User: The target is the ArnR1-like winged helix-turn-helix domain-containing protein from Candidatus Aenigmatarchaeota archaeon.

Target sequence: MSRIPKESIYILRKLYTWNRIGNKYINVHYVFRAFPKRLRNKKLFKEWVNELVKLELVLLHKNGECISLNKHKLGEIESLIYS

Starting minibinder: NREAEENREILKRLLREAAEDEELAQLVVRYVREAFAEVAREEGEDPARYESPDIFSGSKSELAAIMLDEVEDMGDGSEDLDAYARIVVAGLAQ

The predicted pose of the binder on its target:
Amino acid sequence: MSRIPKESIYILRKLYTWNRIGNKYINVHYVFRAFPKRLRNKKLFKEWVNELVKLELVLLHKNGECISLNKHKLGEIESLIYS
Amino acid sequence: NREAEENREILKRLLREAAEDEELAQLVVRYVREAFAEVAREEGEDPARYESPDIFSGSKSELAAIMLDEVEDMGDGSEDLDAYARIVVAGLAQ
């Protein structure tokens, strides 16, 4: 867990700040746009989201168009965001 | 410049008010979505993604709060923020 890229932690932080947890999903484009332009790389962003989904920290909705935080992993997510 | 600074301040104030007023949020969110779509079109992205009914689960005031967070994160030197603010202010002036 401590090896998670800082950009993936940024995704978690935005979803957490926006209270996008469980069934309160948001389109991935809102999260992608929140990145500074120098960090906006579609390929890397997809890889970061996919890693978070594999770790079960993020859930996919609407055929992969939307994401939210896994409410059963909030303790782990908070540890990553606030560390 | 003064006009861009004024537009940014107006947009931020509208979003703060909309975050606490669902009726205002319905209007403000619509104009901000249209601004997002216009800028996305200029950058070659598909603007329809911002107008999809499935892009957000929640109230319009919640979306206004999210939009405010995005706007504040962009910072005053952002060309995107200046464009969003210009488009929203021009739209609401009608």
């Amino acid at each position: 867990m401590s090896r998670i890229p800082k950009e993936s932690i940024y995704i978690l932080r935005k979803l957490y700040t926006w209270n996008r947890i469980g069934n309160k999903y948001i389109n991935v484009h809102y999260v992608f746009r929140a990145f500074p332009k120098r960090l906006r790389n579609k390929k890397l962003f997809k890889e970061w989201v996919n890693e978070l989904v594999k770790l079960e920290l993020v859930l996919l909705h609407k055929n992969g168009e939307c994401i939210s935080l896994n409410k059963h992993k909030l303790g782990e997510i908070e540890s990553l965001i606030y560390s | 410049n003064r006009e861009a600074e004024e537009n940014r301040e107006i947009l931020k104030r509208l979003l703060r008010e909309a975050a606490e007023d669902e009726e205002l949020a319905q209007l403000v969110v619509r104009y901000v979505r249209e601004a997002f779509a216009e800028v996305a079109r200029e950058e070659g992205e598909d603007p329809a993604r911002y107008e999809s009914p499935d892009i957000f689960s929640g109230s319009k005031s919640e979306l206004a709060a999210i939009m405010l967070d995005e706007v504040e994160d962009m910072g005053d030197g952002s060309e995107d923020l200046d464009a969003y603010a210009r488009i929203v202010v021009a739209g609401l002036a009608q």

Reply: Every structure and outcome here comes from a model's prediction, not from an experiment.

User: My colleague expects the binder's Asp69Glu + Asp73Leu variant to bind more poorly than the starting baseline. Is that so?

Reply: Yes, the prediction sides with your colleague. Both aspartates, in the binder's third helix, form salt bridges with target Lys14, and Asp69 also hydrogen-bonds to and rests against target Trp18. The candidate has no reliable bound structure. Lengthening one acid and removing the other may spoil the pairing with that lysine.

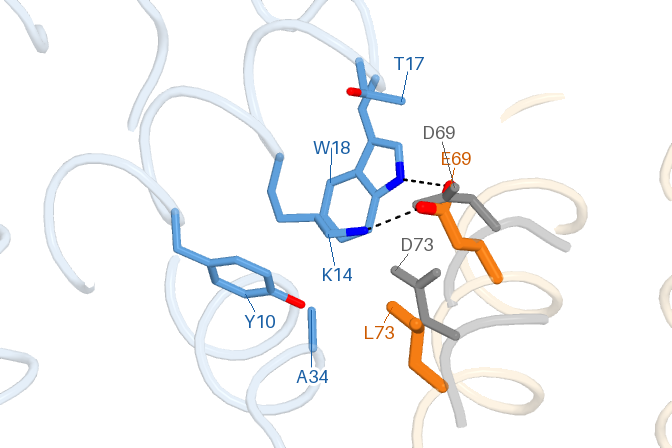
Asp69Glu + Asp73Leu, with old side chains in gray, new ones in orange, and target residues including Lys14 and Trp18 in blue. Throughout, dashed lines are the polar contacts of just the one model drawn; the text counts only contacts that most of the models share.

User: Could Glu51Tyr give the binder a tighter predicted hold?

Reply: No, the modelled hold stays similar. Neither side chain makes a lasting target contact from this binder loop position. Neighboring binder Tyr50 gains contact with target Tyr30, but the baseline stays.

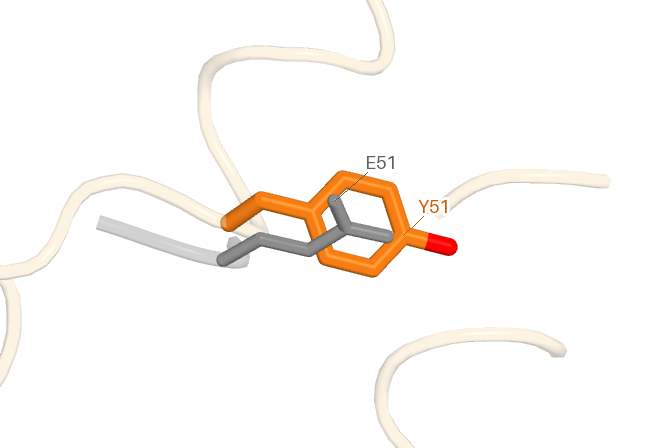
Glu51Tyr, with no target residue near enough to draw.

User: What is the expected affinity change for Phe56Tyr + Leu63Ile?

Reply: A decrease is expected. The binder's loop residue Phe56 lies against target Arg20 and Ile26, while its third-helix Leu63 meets target Tyr30. The candidate cannot be placed with confidence, so it is unclear whether the added hydroxyl, the altered branching or both are responsible.

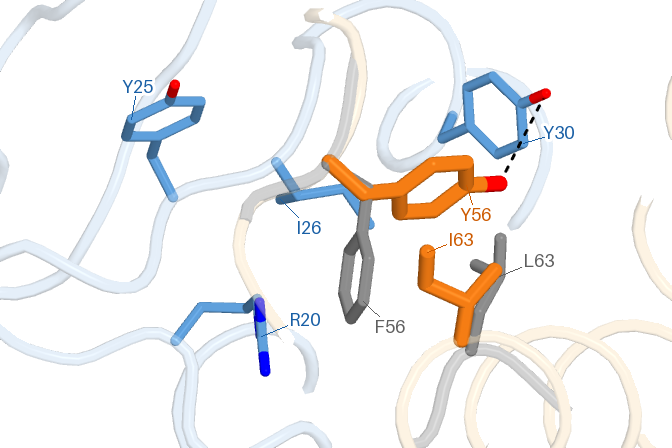
Phe56Tyr + Leu63Ile beside target Arg20, Tyr25, Ile26 and Tyr30.

User: Does Phe36Met + Phe56Gly compromise predicted binding relative to the baseline?

Reply: Yes, it compromises computed binding. The binder gives up the second-helix ring that touches target Tyr30 and Arg33, and the loop ring that touches target Arg20 and Ile26. No dependable complex emerges. Lost packing is a plausible cause, and glycine may also loosen the loop.

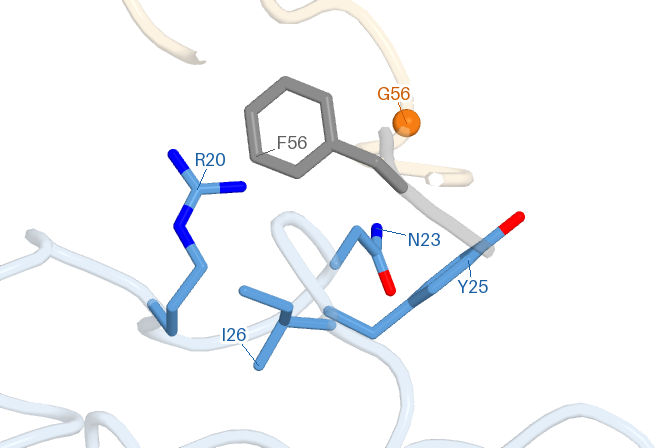
Phe56Gly laid onto the baseline's pose, near target Arg20, Tyr25 and Ile26.

User: Is Phe56Gln + Asp69Asn predicted to bind more poorly, as my colleague thinks?

Reply: Yes, it is predicted to be weaker, and its position on the target is uncertain. Glutamine replaces the aromatic surface facing target Arg20 and Ile26, while asparagine lacks the charge that pairs with target Lys14. Either loss could matter.

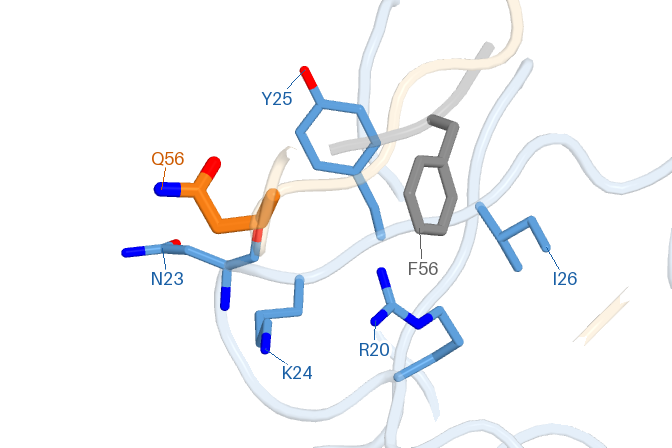
Phe56Gln overlaid on the baseline's pose, near target Arg20, Tyr25 and Ile26.

User: Could Glu43Ile + Glu70Arg tighten the modelled hold?

Reply: No, a looser hold is predicted. Glu43, in the binder's second helix, pairs with target Lys37, and its third-helix Glu70 leans on target Trp18. The new contacts cannot be trusted, but both mutations make the binder more positive, which probably suits this lysine- and arginine-rich surface poorly.

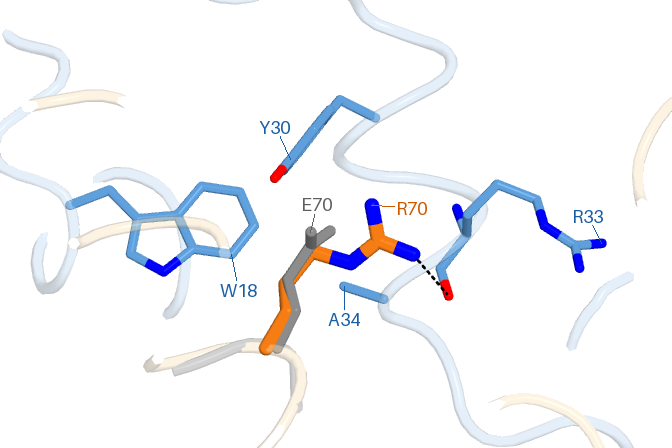
Glu70Arg among target Trp18, Tyr30, Arg33 and Ala34.

User: What affinity change is expected for Leu63Met?

Reply: None to speak of is predicted, so the baseline stays. Methionine touches target Tyr30 as leucine does, suggesting that either hydrophobic chain serves. Elsewhere, contacts shuffle: binder Glu45 and Tyr50 replace binder Arg49 in hydrogen-bonding to target His29, and binder Glu43 loses its bridge to target Lys37.

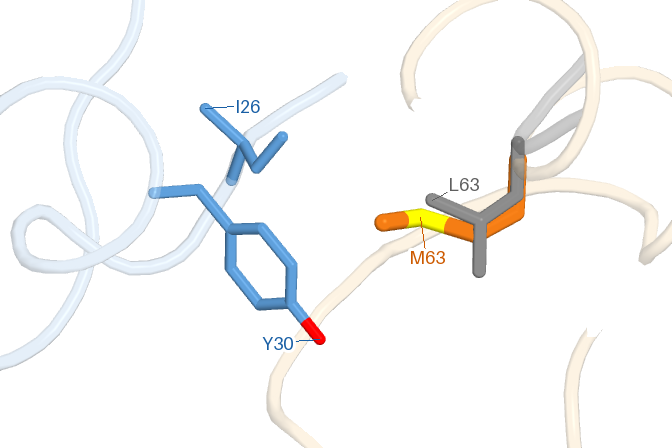
Leu63Met next to target Ile26 and Tyr30.

User: Does Leu63Ile + Tyr84Arg compromise modelled binding?

Reply: Yes, predicted binding suffers. Binder Leu63 sits against target Tyr30, whereas Tyr84, in the binder's fourth helix, only grazes target Arg33. The candidate finds no convincing placement. Isoleucine's branching or repulsion between the arginines could be responsible, but neither mutation is tested alone.

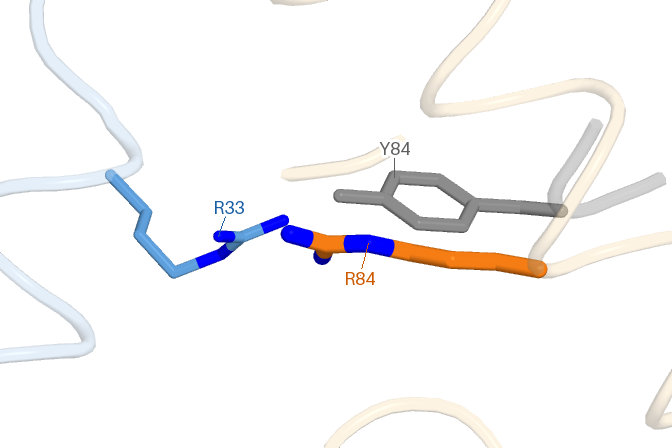
Tyr84Arg beside target Arg33.

User: My colleague expects Glu43Tyr + Leu63Asp to bind more poorly than the baseline. Is that true?

Reply: Yes, the prediction agrees. The binder loses the acid that pairs with target Lys37 and gains a charge where leucine meets target Tyr30. Burying aspartate is generally costly, though without a reliable complex that explanation remains an inference.

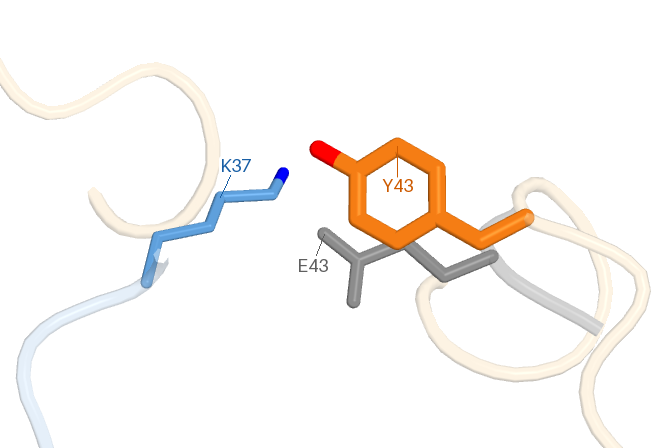
Glu43Tyr near target Lys37.

User: Could Asp80Glu give a tighter computed hold?

Reply: Yes, a tighter hold is predicted, and this candidate becomes the baseline. In the binder's fourth helix, aspartate bridges to target Lys37 and Arg40. The longer glutamate keeps only the Arg40 bridge, while binder Tyr84 settles against target Arg33. Extra reach may let the helix sit more comfortably, but the contacts do not clearly explain the gain.

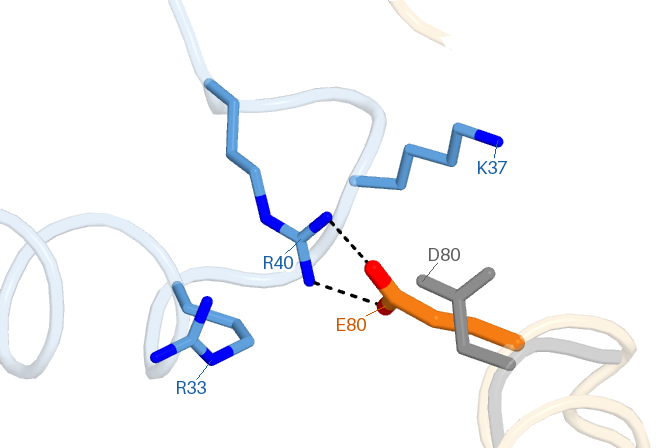
Asp80Glu with target Arg33, Lys37 and Arg40.

User: How is affinity expected to change with Ser57Trp + Ile66Leu?

Reply: It is expected to fall. In the binder's loop, tryptophan keeps the backbone hydrogen bonds to target Arg20 and Tyr25, but trades serine's bond to the backbone of target Asn23 for packing. In the third helix, leucine retains target Trp18 and Ile26 but loses Arg20. Binder Leu63 also parts from target Tyr30. Both sites may fit less closely.

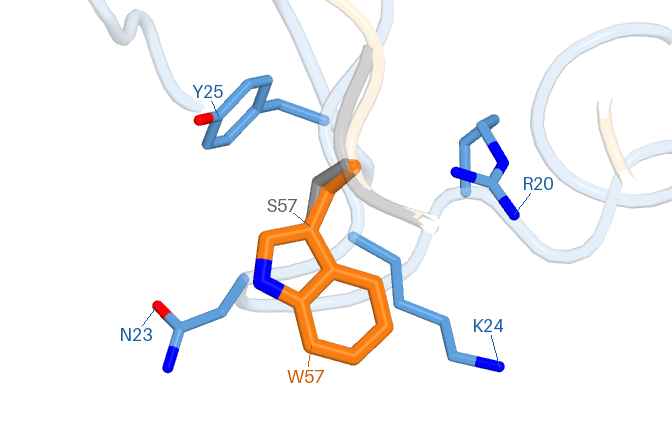
Ser57Trp alongside target Arg20, Asn23, Lys24 and Tyr25.

User: Does Ile55Thr + Asp73Trp compromise predicted binding?

Reply: Yes, modelled binding weakens. Threonine preserves the binder loop's backbone hydrogen bond with target Asn27 but loses isoleucine's packing there. Tryptophan gives up the salt bridge to target Lys14 and instead hydrogen-bonds to target Tyr10 and the backbone of target Ala34. These new contacts apparently fail to cover the losses.

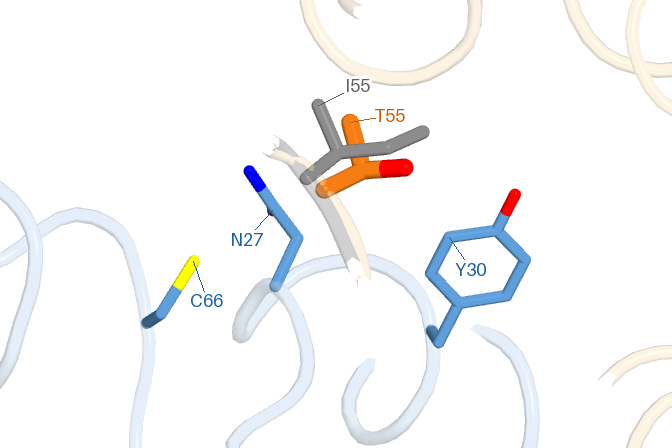
Ile55Thr near target Asn27, Tyr30 and Cys66.

User: Is it true, as my colleague expects, that Tyr50Lys + Ile55Leu binds more poorly than the baseline?

Reply: No, it is predicted to bind far more strongly, and both loop mutations join the baseline. Binder Lys50 keeps tyrosine's contact with target His29, drops those with target Arg33, and adds a backbone hydrogen bond to target Asn27. Binder Leu55 retains the backbone bond and packing with Asn27 while also reaching target Lys62, Glu65 and Cys66.

Nearby, binder Arg49 now pairs with target Glu65, and binder Glu51 engages target Tyr30 and Arg33. The whole loop seems better seated, though neither mutation can take sole credit.

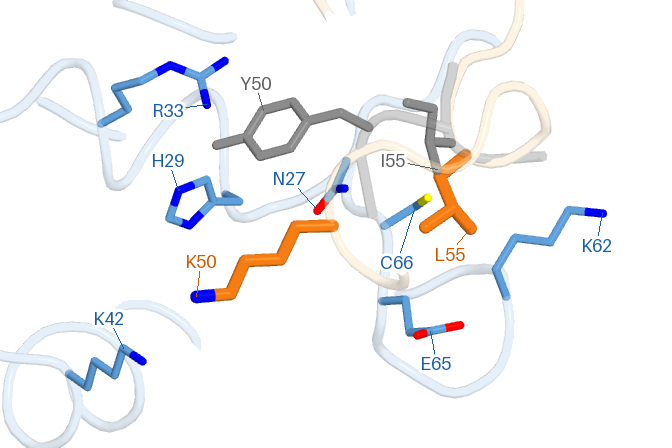
Tyr50Lys + Ile55Leu amid target Asn27, His29, Arg33, Lys62, Glu65 and Cys66.

User: Could Phe36Met alone tighten the predicted hold?

Reply: No, the computed hold is looser. Phenylalanine touches target Tyr30 and Arg33, while methionine keeps only Arg33. Binder Glu51 loses its bonds to both, and binder Arg49 loses its bridge to target Glu65. The broad ring may support the loop's arrangement as well as supplying packing.

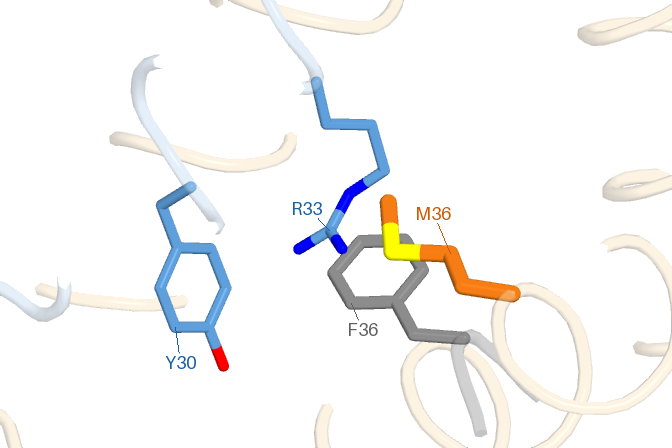
Phe36Met beside target Tyr30 and Arg33.

User: What is the expected affinity change for the binder's Arg33Gln + Glu70Met variant?

Reply: An increase is predicted, making this the new baseline. The binder's own Arg33, in its second helix, has no stable target partner, whereas glutamine hydrogen-bonds to target Tyr30. Binder Met70 sacrifices glutamate's salt bridge to target Arg33 but extends its packing from target Trp18 to Tyr30 and Arg33. A flexible hydrophobic chain plausibly suits this aromatic patch, although the two mutations' contributions are not separated.

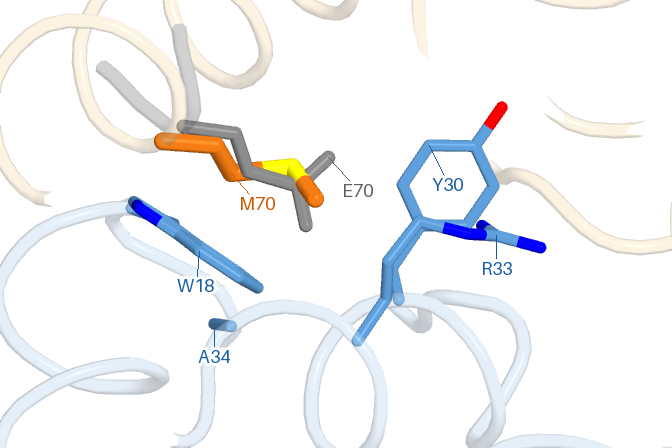
Glu70Met among target Trp18, Tyr30, Arg33 and Ala34.

User: Does Asp46Glu compromise computed binding?

Reply: No, it matches the baseline in the prediction and is not carried forward. Aspartate in this binder loop has no persistent target contact, and glutamate merely brushes target Lys42. Binder Lys50 loses its contacts with target Asn27 and His29, suggesting that those are not essential.

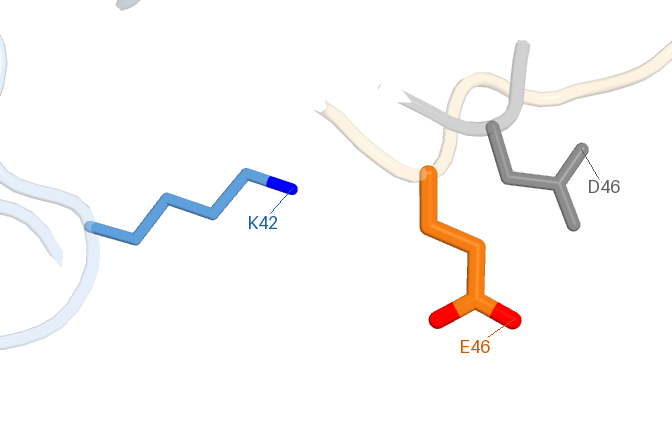
Asp46Glu near target Lys42.

User: My colleague predicts that Leu55Val binds more poorly. Does the model agree?

Reply: Yes, weaker binding is predicted. Valine keeps the backbone bond with target Asn27 and still touches target Lys62 and Cys66. It gains target Tyr25 but stops packing against Asn27 and Glu65. Binder Lys50 and Glu51 also lose hydrogen bonds as binder Asp54 gains some. This single mutation suggests that leucine's reach and shape help seat the loop.

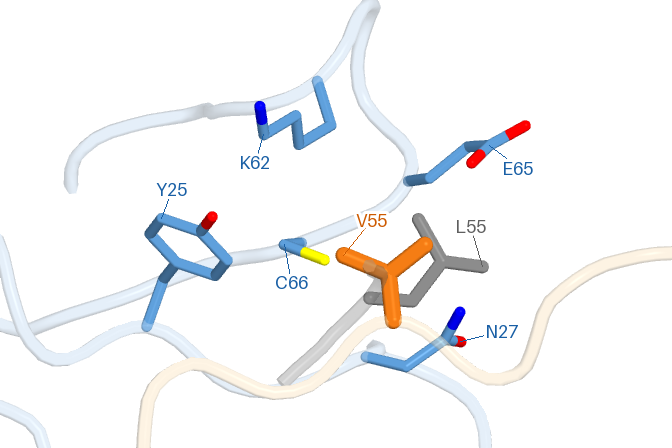
Leu55Val with target Tyr25, Asn27, Lys62, Glu65 and Cys66.

User: Could Ile66Phe + Met67Ser give a tighter modelled hold?

Reply: No, a much looser hold is predicted. In the binder's third helix, phenylalanine meets target Trp18, Arg20 and Ile26 just as isoleucine does, but serine loses methionine's contact with target Tyr30. Binder Glu51 also releases that tyrosine, and binder Lys50 leaves target Asn27 and His29. Lost hydrophobic cover, crowding by the larger ring or both could explain the drop.

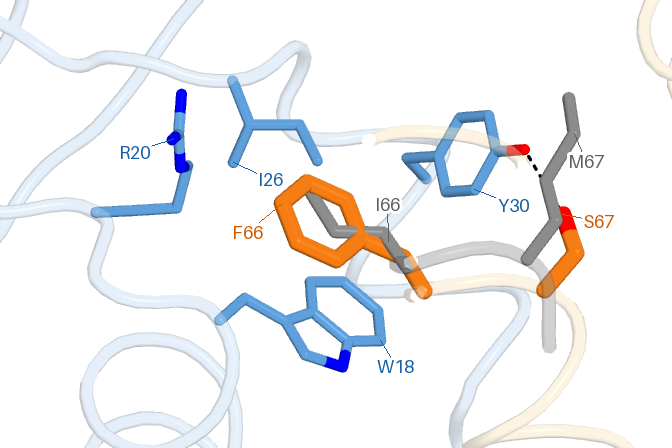
Ile66Phe + Met67Ser beside target Trp18, Arg20, Ile26 and Tyr30.

User: Which design is best overall?

Reply: The one carrying the binder mutations Arg33Gln + Tyr50Lys + Ile55Leu + Glu70Met + Asp80Glu. It is predicted to bind far better than the start, and its interface is modelled with confidence.

Its sequence: NREAEENREILKRLLREAAEDEELAQLVVRYVQEAFAEVAREEGEDPARKESPDLFSGSKSELAAIMLDMVEDMGDGSEELDAYARIVVAGLAQ

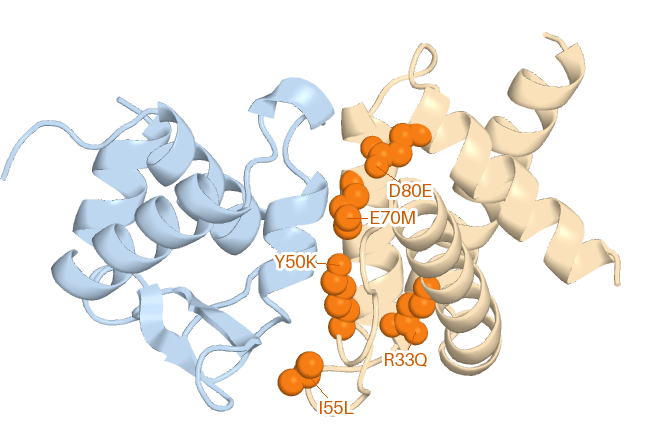
The whole final complex, with the target in pale blue, the binder in pale orange, and side chains that differ from the start as orange spheres.

User: What does this target want from a binder?

Reply: The predictions favor hydrophobic cover over target Trp18, Ile26 and Tyr30. The binder supplies it with an aromatic Phe36 and the nonaromatic Leu63, Ile66, Met67 and Met70, with methionine also tolerated at 63. Binder Gln33 and Glu51 add hydrogen bonds to target Tyr30.

They also favor a loop that pairs backbone to backbone with target Tyr25 and Asn27. Here the binder does best with leucine at 55, phenylalanine at 56 and a small, polar serine at 57. Around these contacts, acids meet the target's positive charges: binder Glu43 with target Lys37, binder Glu62 with target Arg20 and Lys24, binder Asp69 and Asp73 with target Lys14, and binder Glu80, preferred over aspartate, with target Arg40.

The clearest things to avoid in the binder are methionine at 36 and valine at 55, each predicted to weaken binding alone. The predictions also disfavor replacing its Phe56, removing its acids at 43, 69 or 73, placing aspartate at 63 or arginine at 70, enlarging 57 or 66, and shrinking 67. Those warnings are less certain, because each comes from paired mutations.